# Designing a minibinder against the heme utilization protein HuvX

The target is HuvX, a heme utilization protein from bacteria of the phylum Pseudomonadota. The site considered here brings together helix, strand and loop residues, mixing hydrophobic surface with charged side chains. Every structure and outcome below is computed, and none rests on a binding measurement.

Target sequence: MTETQTVFASKEEALAALAARLETNPDGVIEALAEAHGVSVVEAMQLLPRANCTFAPASAFDNIMNDLAEWGDVTVVVHTKNLVLECRGPLPKGEYGRGFFNLHGKSPIGGHIKASRCACIAFVRRPFMGKESCGVQFFDIDGEAMFKVFVGRLADYSLNPEQVEKFEALKARVSQNG

Starting minibinder, 63 residues: SKGGYTEAQLDRMMRAALKIFYDAMAAGDEARAERAMQRALRLTELSDNEEVVLGVLIALRRR

Predicted starting complex, target first:
Amino acid sequence: MTETQTVFASKEEALAALAARLETNPDGVIEALAEAHGVSVVEAMQLLPRANCTFAPASAFDNIMNDLAEWGDVTVVVHTKNLVLECRGPLPKGEYGRGFFNLHGKSPIGGHIKASRCACIAFVRRPFMGKESCGVQFFDIDGEAMFKVFVGRLADYSLNPEQVEKFEALKARVSQNG
Amino acid sequence: SKGGYTEAQLDRMMRAALKIFYDAMAAGDEARAERAMQRALRLTELSDNEEVVLGVLIALRRR
Repeated sequence: MTETQTVFASKEEALAALAARLETNPDGVIEALAEAHGVSVVEAMQLLPRANCTFAPASAFDNIMNDLAEWGDVTVVVHTKNLVLECRGPLPKGEYGRGFFNLHGKSPIGGHIKASRCACIAFVRRPFMGKESCGVQFFDIDGEAMFKVFVGRLADYSLNPEQVEKFEALKARVSQNG
Repeated sequence: SKGGYTEAQLDRMMRAALKIFYDAMAAGDEARAERAMQRALRLTELSDNEEVVLGVLIALRRR
């Protein structure tokens, strides 16, 4: 049984408990785990095993978005404390204007992104509810998720292998591996 | 109401239904995938574990 809210004696204790949980099992809804431990989403993501999560600097935002625009159909997710919104389609190329990175084009996906508020970006490949999930997550200056872009699935529910190749190539190009 | 199951039992049952769903999708068995999906959804109605319930809803939608 997983409790919805756990009281910890300190933030250090909460982080240690979450780290142990994610080391044993990197599956699950990270946003819900972060909330249950009283930590930010980025703090929870930082506790994932290194094999499952690689960070890139916010300075890579443009390069990452331009690459993602070439992937074809993806799933864009906005996940807040109050909702999960998902939209499938091609991610349009963006253009700066009026203080936003603006997504234009013929797609069900569009919008206006305050790219200046992006603080870091994570390339995440981990089990999710027993099946591999692969996506790019953008975090704001407050340590909360801005949006996510997931590798699409084929009719048999497997990850799109061409997009997985693009994911790995992009990750290698923009990440700061030690 | 949990229908006489503990949250731990419901968690295992929901994950088992998802496993059946994934196997059916991999086999191209649309009817079996639909039945497994509906079973998983019914189980979410019994559980108070928000994390697991949300995880099931997300997994079923991303097919």

The starting design meets HuvX mainly through its first and third helices. On helix 1, Leu18 and Tyr22 lie against target Met129, while Phe21, Tyr22 and Met25 touch target Tyr157. On helix 3, Ile58 covers target Val84 and Phe128, and Glu51 and Arg62 form salt bridges with target Arg21 and Glu86, respectively. Each trial applies mutations to the best binder so far, called the current lead, and is judged against it.

## Trial 1

The mutations are p.Tyr22Phe + p.Gly55Ala + p.Arg62Ile + p.Arg63Phe. In the starting binder, Tyr22 hydrogen-bonds to the backbone of target Met129, Gly55 grazes that same residue, Arg62 pairs with target Glu86, and Arg63 rests on target Tyr157.

With these mutations, the binder is predicted to grip the target less well, and the current lead stands. Ala55 now touches target Met129, Ile62 meets target Lys131, Arg153 and Tyr157, and Phe63 lies on target Thr75, Val77, Glu86 and Phe150. However, Phe22 has no hydroxyl for the hydrogen bond and Ile62 no charge for the salt bridge, although binder Arg61 takes over the latter. The polar losses may outweigh the added packing.

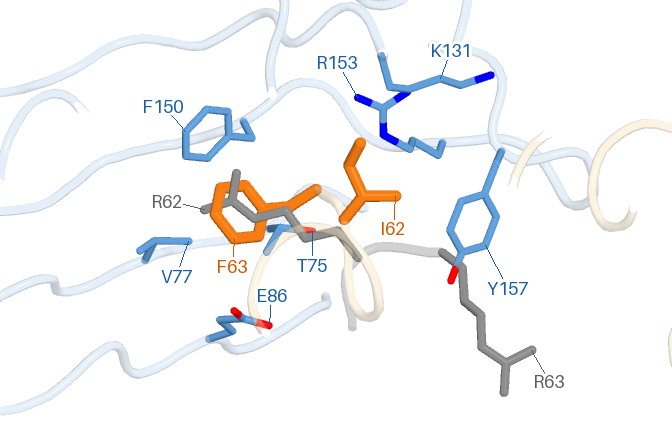
Close-up of p.Arg62Ile + p.Arg63Phe, with old side chains gray, new ones orange, and target residues, including Glu86, Phe150 and Tyr157, blue. Throughout, dashed lines are the polar contacts of just the one model drawn; the text goes by what most predictions agree on, which may be fewer bonds.

## Trial 2

The mutation p.Asp48Glu lengthens an acidic loop residue that only brushes target Thr4.

If it is applied, binding is expected to go down, so the starting design remains the current lead. Glu48 brushes target Thr2 instead, and binder Tyr22 stops packing against target Met129. These small shifts do not clearly explain the result.

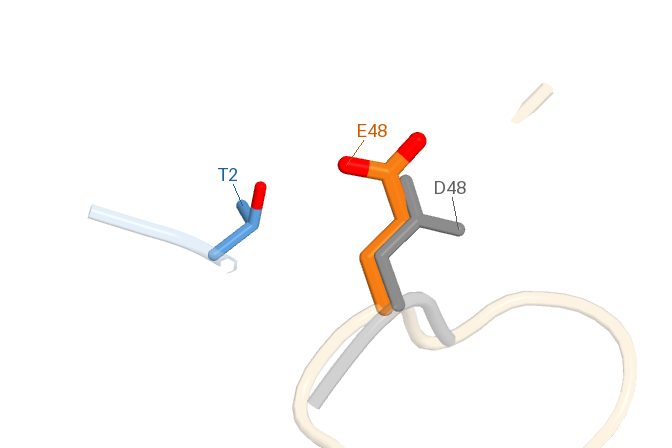
The mutation p.Asp48Glu is shown with target Thr2.

## Trial 3

This trial combines p.Arg15Tyr + p.Phe21Trp + p.Asp48Glu + p.Arg63Phe. Beforehand, binder Arg15 makes only glancing contact with target Asp27 and Met129, as Asp48 does with target Thr4. Phe21 and Arg63 both lean on target Tyr157.

Introducing the set increases predicted affinity, and all four mutations pass into the current lead. Tyr15 hydrogen-bonds to target Asp27 and lies against Asp27, Met129 and Gly130. Phe63 settles among target Phe128, Lys131 and Arg153. Trp21 and Glu48 make no lasting contact, and binder Tyr22 gives up some packing.

An aromatic ring can pack against another ring or the aliphatic stems of lysine and arginine, which plausibly suits position 63. This trial alone cannot divide the credit.

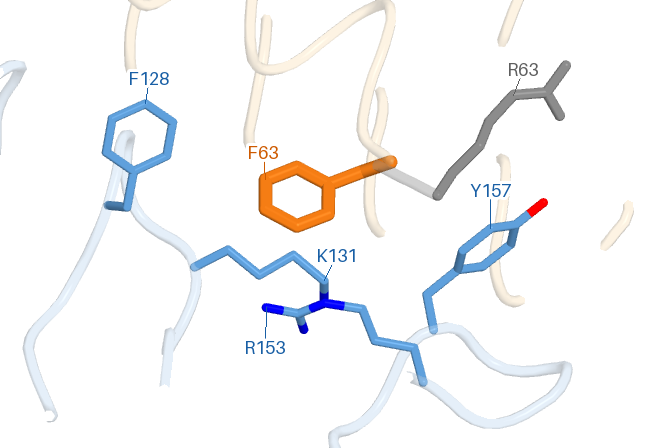
The mutation p.Arg63Phe is shown with target Phe128, Lys131, Arg153 and Tyr157.

## Trial 4

The mutations are p.Leu18His + p.Tyr22Glu + p.Met25Ile + p.Ile58Asn. In the current lead, Leu18 and Tyr22 engage target Met129, Met25 touches target Tyr157, and Ile58 covers target Val84 and Phe128.

In the prediction, the combination appears to compromise binding severely, and it is discarded. The binder cannot be placed reliably, so no new contacts can be described. Polar groups are costly to bury without partners, and placing several against a largely hydrophobic surface is a likely cause.

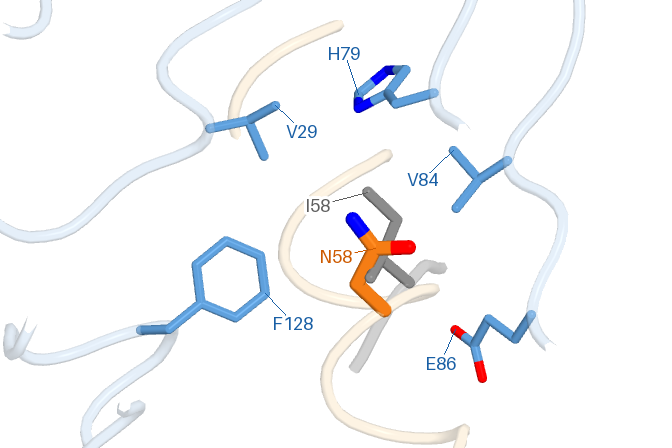
The mutation p.Ile58Asn is shown with target Val29, His79, Val84, Glu86 and Phe128.

## Trial 5

Here the binder receives p.Tyr15Arg + p.Leu54Lys + p.Ile58Met + p.Arg62Ala. Its Tyr15 hydrogen-bonds to target Asp27, Leu54 skims target Val29 and His79, Ile58 sits on target Val84 and Phe128, and Arg62 pairs with target Glu86.

The set weakens predicted binding and is not kept. Met58 retains the isoleucine's partners and Lys54 stays peripheral, but Arg15 hardly reaches the target and Ala62 loses the salt bridge. The losses at positions 15 and 62 are plausible causes, though neither is isolated here.

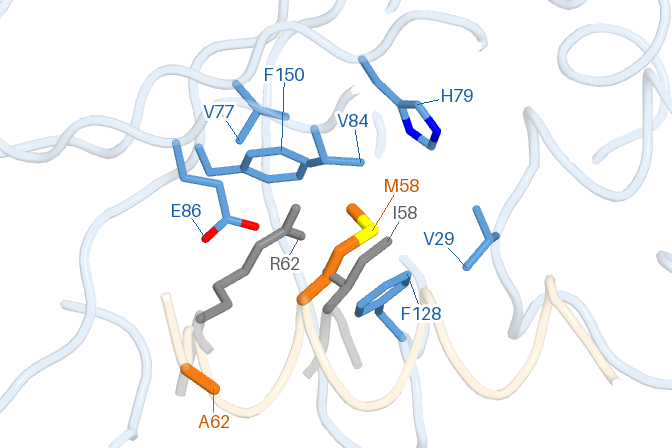
The mutations p.Ile58Met + p.Arg62Ala are shown with target residues including Val84, Glu86 and Phe128.

## Trial 6

This trial applies p.Tyr15Arg + p.Tyr22Trp + p.Asn49Asp + p.Arg61Phe. Binder Tyr15 and Tyr22 hydrogen-bond to target Asp27 and the Met129 backbone, respectively. Asn49 has no stable partner, and Arg61 grazes target Arg88.

With these mutations, computed binding comes out far weaker than for the current lead, which is retained. Arg15 forms a salt bridge with target Asp27 but sits near the positive target Arg21, and binder Glu50 approaches the negative target Glu35. Trp22 keeps the backbone hydrogen bond, while Asp49 and Phe61 make no persistent contact. Binder Phe63 also leaves target Phe128 and Lys131, so repulsion and disturbed packing may both contribute.

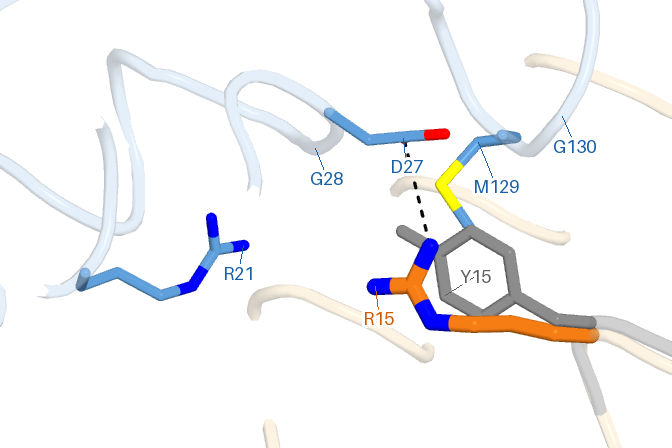
The mutation p.Tyr15Arg is shown with target Arg21, Asp27, Gly28, Met129 and Gly130.

## Trial 7

The mutation p.Gln9Glu places a negative charge on helix 1, at a position with no lasting target contact.

With it, the binder is predicted to grip the target about as well as before, and the current lead keeps Gln9. Glu9 likewise finds no partner, which probably explains the indifference.

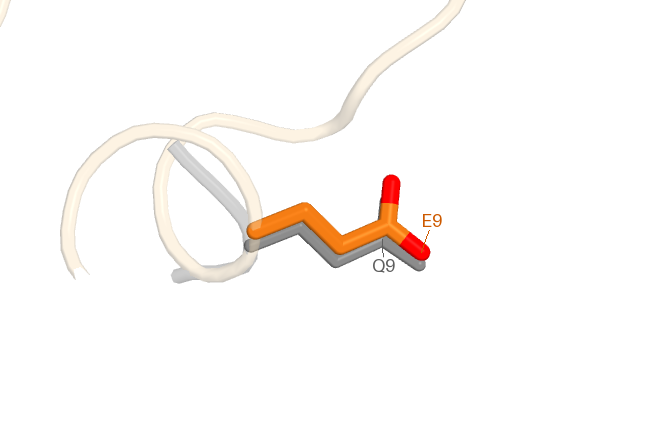
The mutation p.Gln9Glu is shown, with no target residue close enough to draw.

## Trial 8

The mutation p.Phe63Arg restores the binder's original terminal residue, replacing the ring that lies against target Phe128, Lys131 and Arg153.

If it is applied, binding is expected to fall, so Phe63 stays. Arg63 rests on target Tyr157 instead. Binder Trp21 and Tyr22 gain some packing, but Met25 leaves target Tyr157 and Arg62 loses a backbone hydrogen bond to target Arg88. This single reversion supports a contribution from Phe63, probably because a neutral ring fits its partly aromatic, partly cationic surroundings better than arginine does.

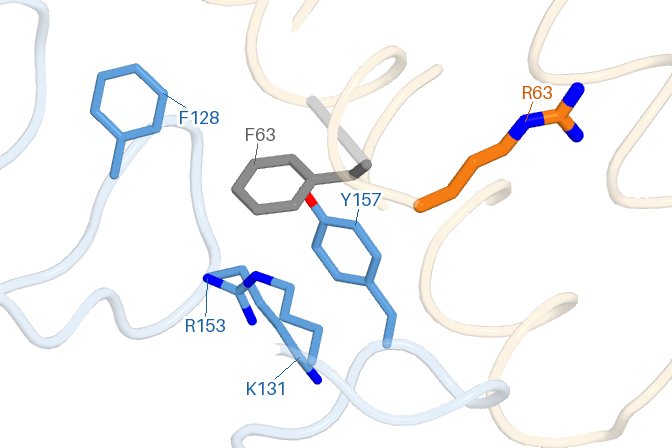
The mutation p.Phe63Arg is shown with target Phe128, Lys131, Arg153 and Tyr157.

## Trial 9

The mutation p.Arg39Glu reverses a charge on binder helix 2, where the arginine has no regular contact with HuvX.

Introducing it leaves predicted affinity essentially unchanged, and it is not adopted. Glu39 also stays out of the interface, suggesting that charge here matters little to binding.

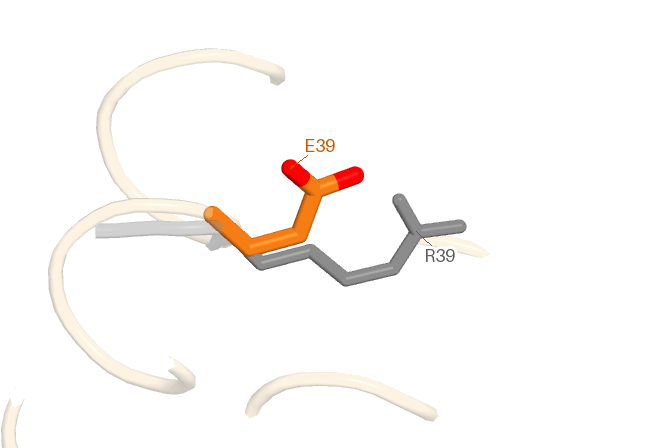
The mutation p.Arg39Glu is shown, with no target residue within drawing range.

## Trial 10

The mutations are p.Leu54Asp + p.Gly55Tyr + p.Ala59Gly + p.Phe63Ile. Binder Leu54 lightly touches target Val29 and His79, and Gly55 skims target Val29, Phe128 and Met129. Ala59 rests on target Met129, and Phe63 on target Phe128, Lys131 and Arg153.

The combination greatly weakens modelled binding and is dropped. No dependable arrangement of the complex emerges, so any explanation rests on general chemistry. Tyrosine may be too bulky for position 55, glycine and aspartate tend to destabilize helices, and isoleucine lacks the terminal ring.

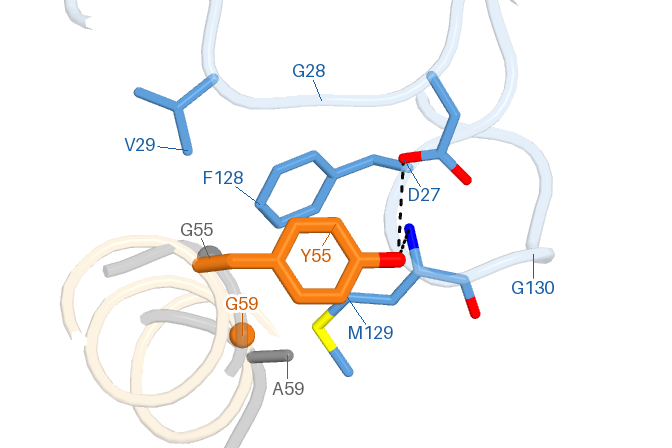
The mutations p.Gly55Tyr + p.Ala59Gly are shown with target residues including Val29, Phe128 and Met129.

## Trial 11

The mutation p.Phe63Val puts a smaller hydrophobic side chain in place of the ring that contacts target Phe128, Lys131 and Arg153.

With it, predicted binding comes out much weaker than for the current lead, which stands. Val63 merely grazes target Arg88, and binder Met25 and Arg62 lose the same contacts as in trial 8. Hydrophobicity alone seems insufficient: the position probably needs the reach and flat face of a ring.

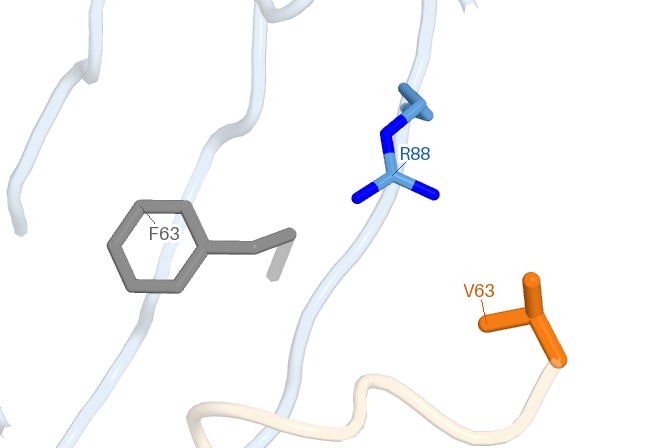
The mutation p.Phe63Val is shown with target Arg88, the old binder laid onto the new pose.

## Trial 12

The mutation p.Tyr15Arg now appears alone. Binder Tyr15 hydrogen-bonds to target Asp27 and lies along target Met129 and Gly130.

With arginine, the binder is predicted to hold the target less tightly, so Tyr15 remains. Arg15 forms a salt bridge with target Asp27, and binder Glu51 gains one with target Arg21. Yet the ring's packing disappears, and Arg15 lies close to the like charge of target Arg21. A new salt bridge apparently need not repay lost packing, especially beside a repelling neighbor.

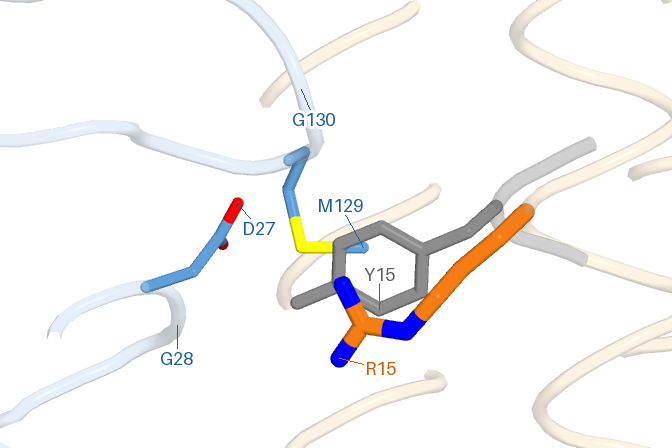
The mutation p.Tyr15Arg is shown with target Asp27, Gly28, Met129 and Gly130.

## Trial 13

The mutation p.Glu51Ser alters a helix 3 residue that hydrogen-bonds to the backbone of target Val29 and lies against Val29, Ala32 and Leu33.

If it is applied, computed binding goes down, and Glu51 is retained. Ser51 only brushes those residues. Serine is probably too short to supply either the hydrogen bond or the packing of glutamate's methylene groups.

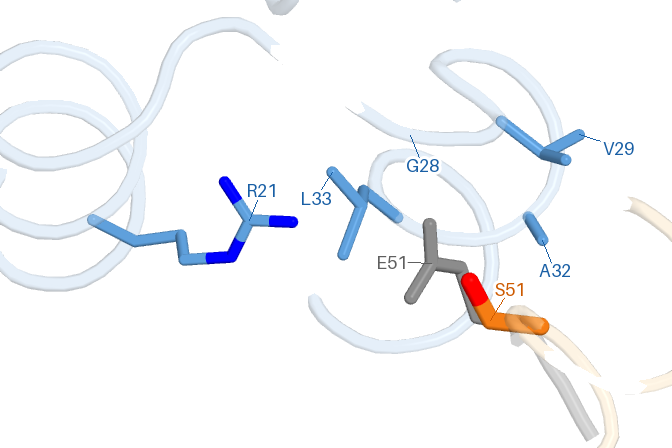
The mutation p.Glu51Ser is shown with target Arg21, Gly28, Val29, Ala32 and Leu33.

## Trial 14

This trial combines p.Tyr15Arg + p.Ile20Glu + p.Glu48Asp + p.Phe63Arg. Binder Tyr15 engages target Asp27, Met129 and Gly130, and Phe63 meets target Phe128, Lys131 and Arg153. Ile20 and Glu48 have no stable target partners.

Introducing the set decreases predicted affinity, and the current lead is unchanged. Arg15 scarcely reaches target Asp27 and Met129, and the other new residues make no sustained contact. The result agrees with trials 8 and 12, where replacing either ring alone is unfavorable.

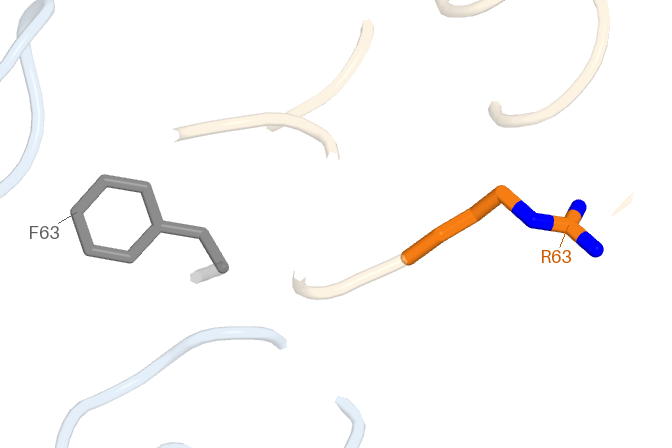
The mutation p.Phe63Arg is shown with the old binder laid onto the new pose and no target residue near enough to draw.

## Trial 15

The mutation p.Leu57His replaces a helix 3 leucine that makes no persistent contact with the target.

In the prediction, it appears to boost binding, and this variant becomes the current lead. His57 makes no persistent contact either, so the contacts do not explain the gain. An indirect effect on the binder's own surface or conformation is possible.

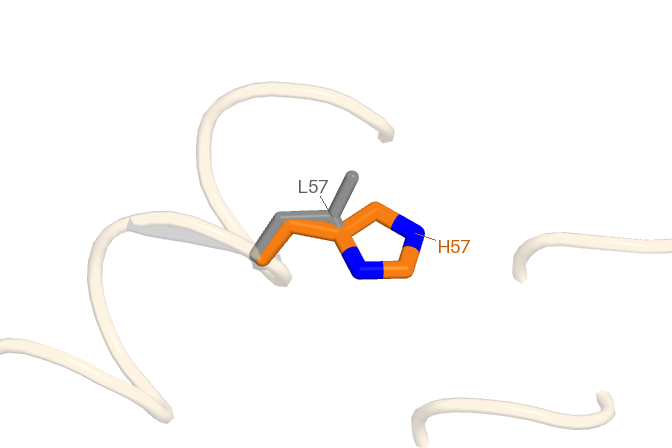
The mutation p.Leu57His is shown, with no target residue close enough to draw.

## Trial 16

The mutations are p.Tyr22Trp + p.Glu48Asp + p.Val52Tyr + p.Phe63Arg. Binder Tyr22 hydrogen-bonds to the backbone of target Met129, Val52 grazes that residue, and Glu48 has no regular partner. Phe63 lies on target Phe128, Lys131 and Arg153.

The set sharply weakens predicted binding and is rejected. Tyr52 gains packing against target Met129, but Trp22 lacks the hydrogen bond here. Arg63 pairs with target Glu86, near the like-charged target Lys148, while binder Arg62 loses its own bridge to Glu86. Competition between the arginines may add to the cost of losing the ring.

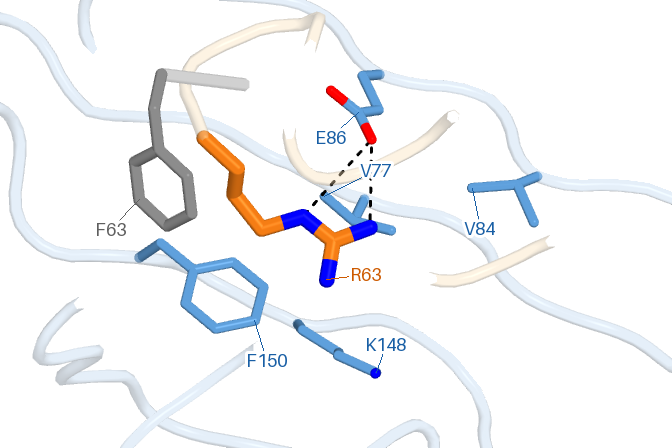
The mutation p.Phe63Arg is shown with target Val77, Val84, Glu86, Lys148 and Phe150, the old binder laid onto the new pose.

## Trial 17

This trial applies p.Gly3Ser + p.Met37Lys + p.Glu48Asp + p.Phe63Gln. Of these binder residues, only Phe63 consistently touches the target, at Phe128, Lys131 and Arg153.

With these mutations, modelled binding comes out weaker than for the current lead, and none is kept. Ser3 and Lys37 stay off the interface, Asp48 brushes target Thr4, and Gln63 only skims target Arg88, Arg153 and Tyr157. Loss of the ring is the likeliest cause, although it is not isolated here.

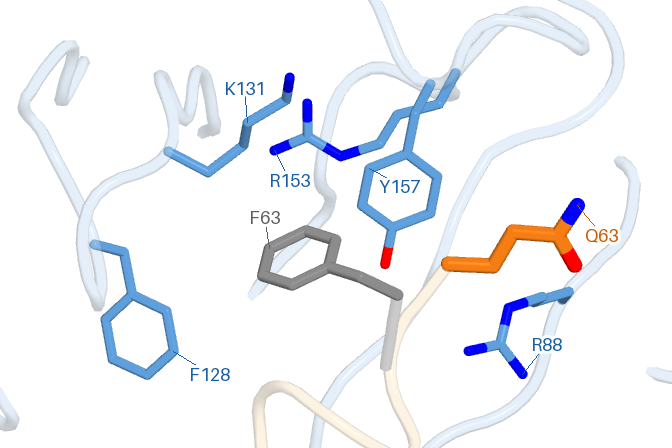
The mutation p.Phe63Gln is shown with target Arg88, Phe128, Lys131, Arg153 and Tyr157.

## The final design

The best design is that of trial 15, which carries p.Arg15Tyr + p.Phe21Trp + p.Asp48Glu + p.Leu57His + p.Arg63Phe. It is predicted to bind far better than the starting design, and its interface is modelled with confidence.

Final sequence: SKGGYTEAQLDRMMYAALKIWYDAMAAGDEARAERAMQRALRLTELSENEEVVLGVHIALRRF

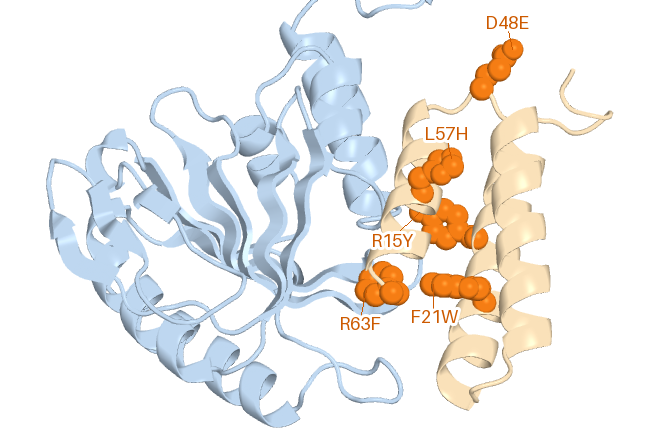
The whole final complex is shown with the target pale blue, the binder pale orange, and side chains that differ from the start as orange spheres.

## What HuvX wants from a binder

The predictions favor aromatic residues at binder positions 15 and 63: a tyrosine that hydrogen-bonds to target Asp27 while covering Met129 and Gly130, and a phenylalanine against target Phe128, Lys131 and Arg153. They also favor glutamate at position 51, long enough to reach the backbone of target Val29. Single mutations support each preference.

The remaining interface is tested only in combinations. It uses hydrophobic Leu18 and Ala59 against target Met129, Met25 against target Tyr157, and Ile58 against target Phe128. Tyr22 supplies a hydrogen bond to the target Met129 backbone, and Arg62 a salt bridge to target Glu86. Away from these contacts, binder His57 is favored for unexplained reasons, while Trp21 and Glu48 have no demonstrated benefit of their own.

The predictions disfavor arginine at positions 15 and 63, valine at 63 and serine at 51. More tentatively, they argue against polar replacements at 18 and 58, bulk at 55, and loss of the positive charge at 62.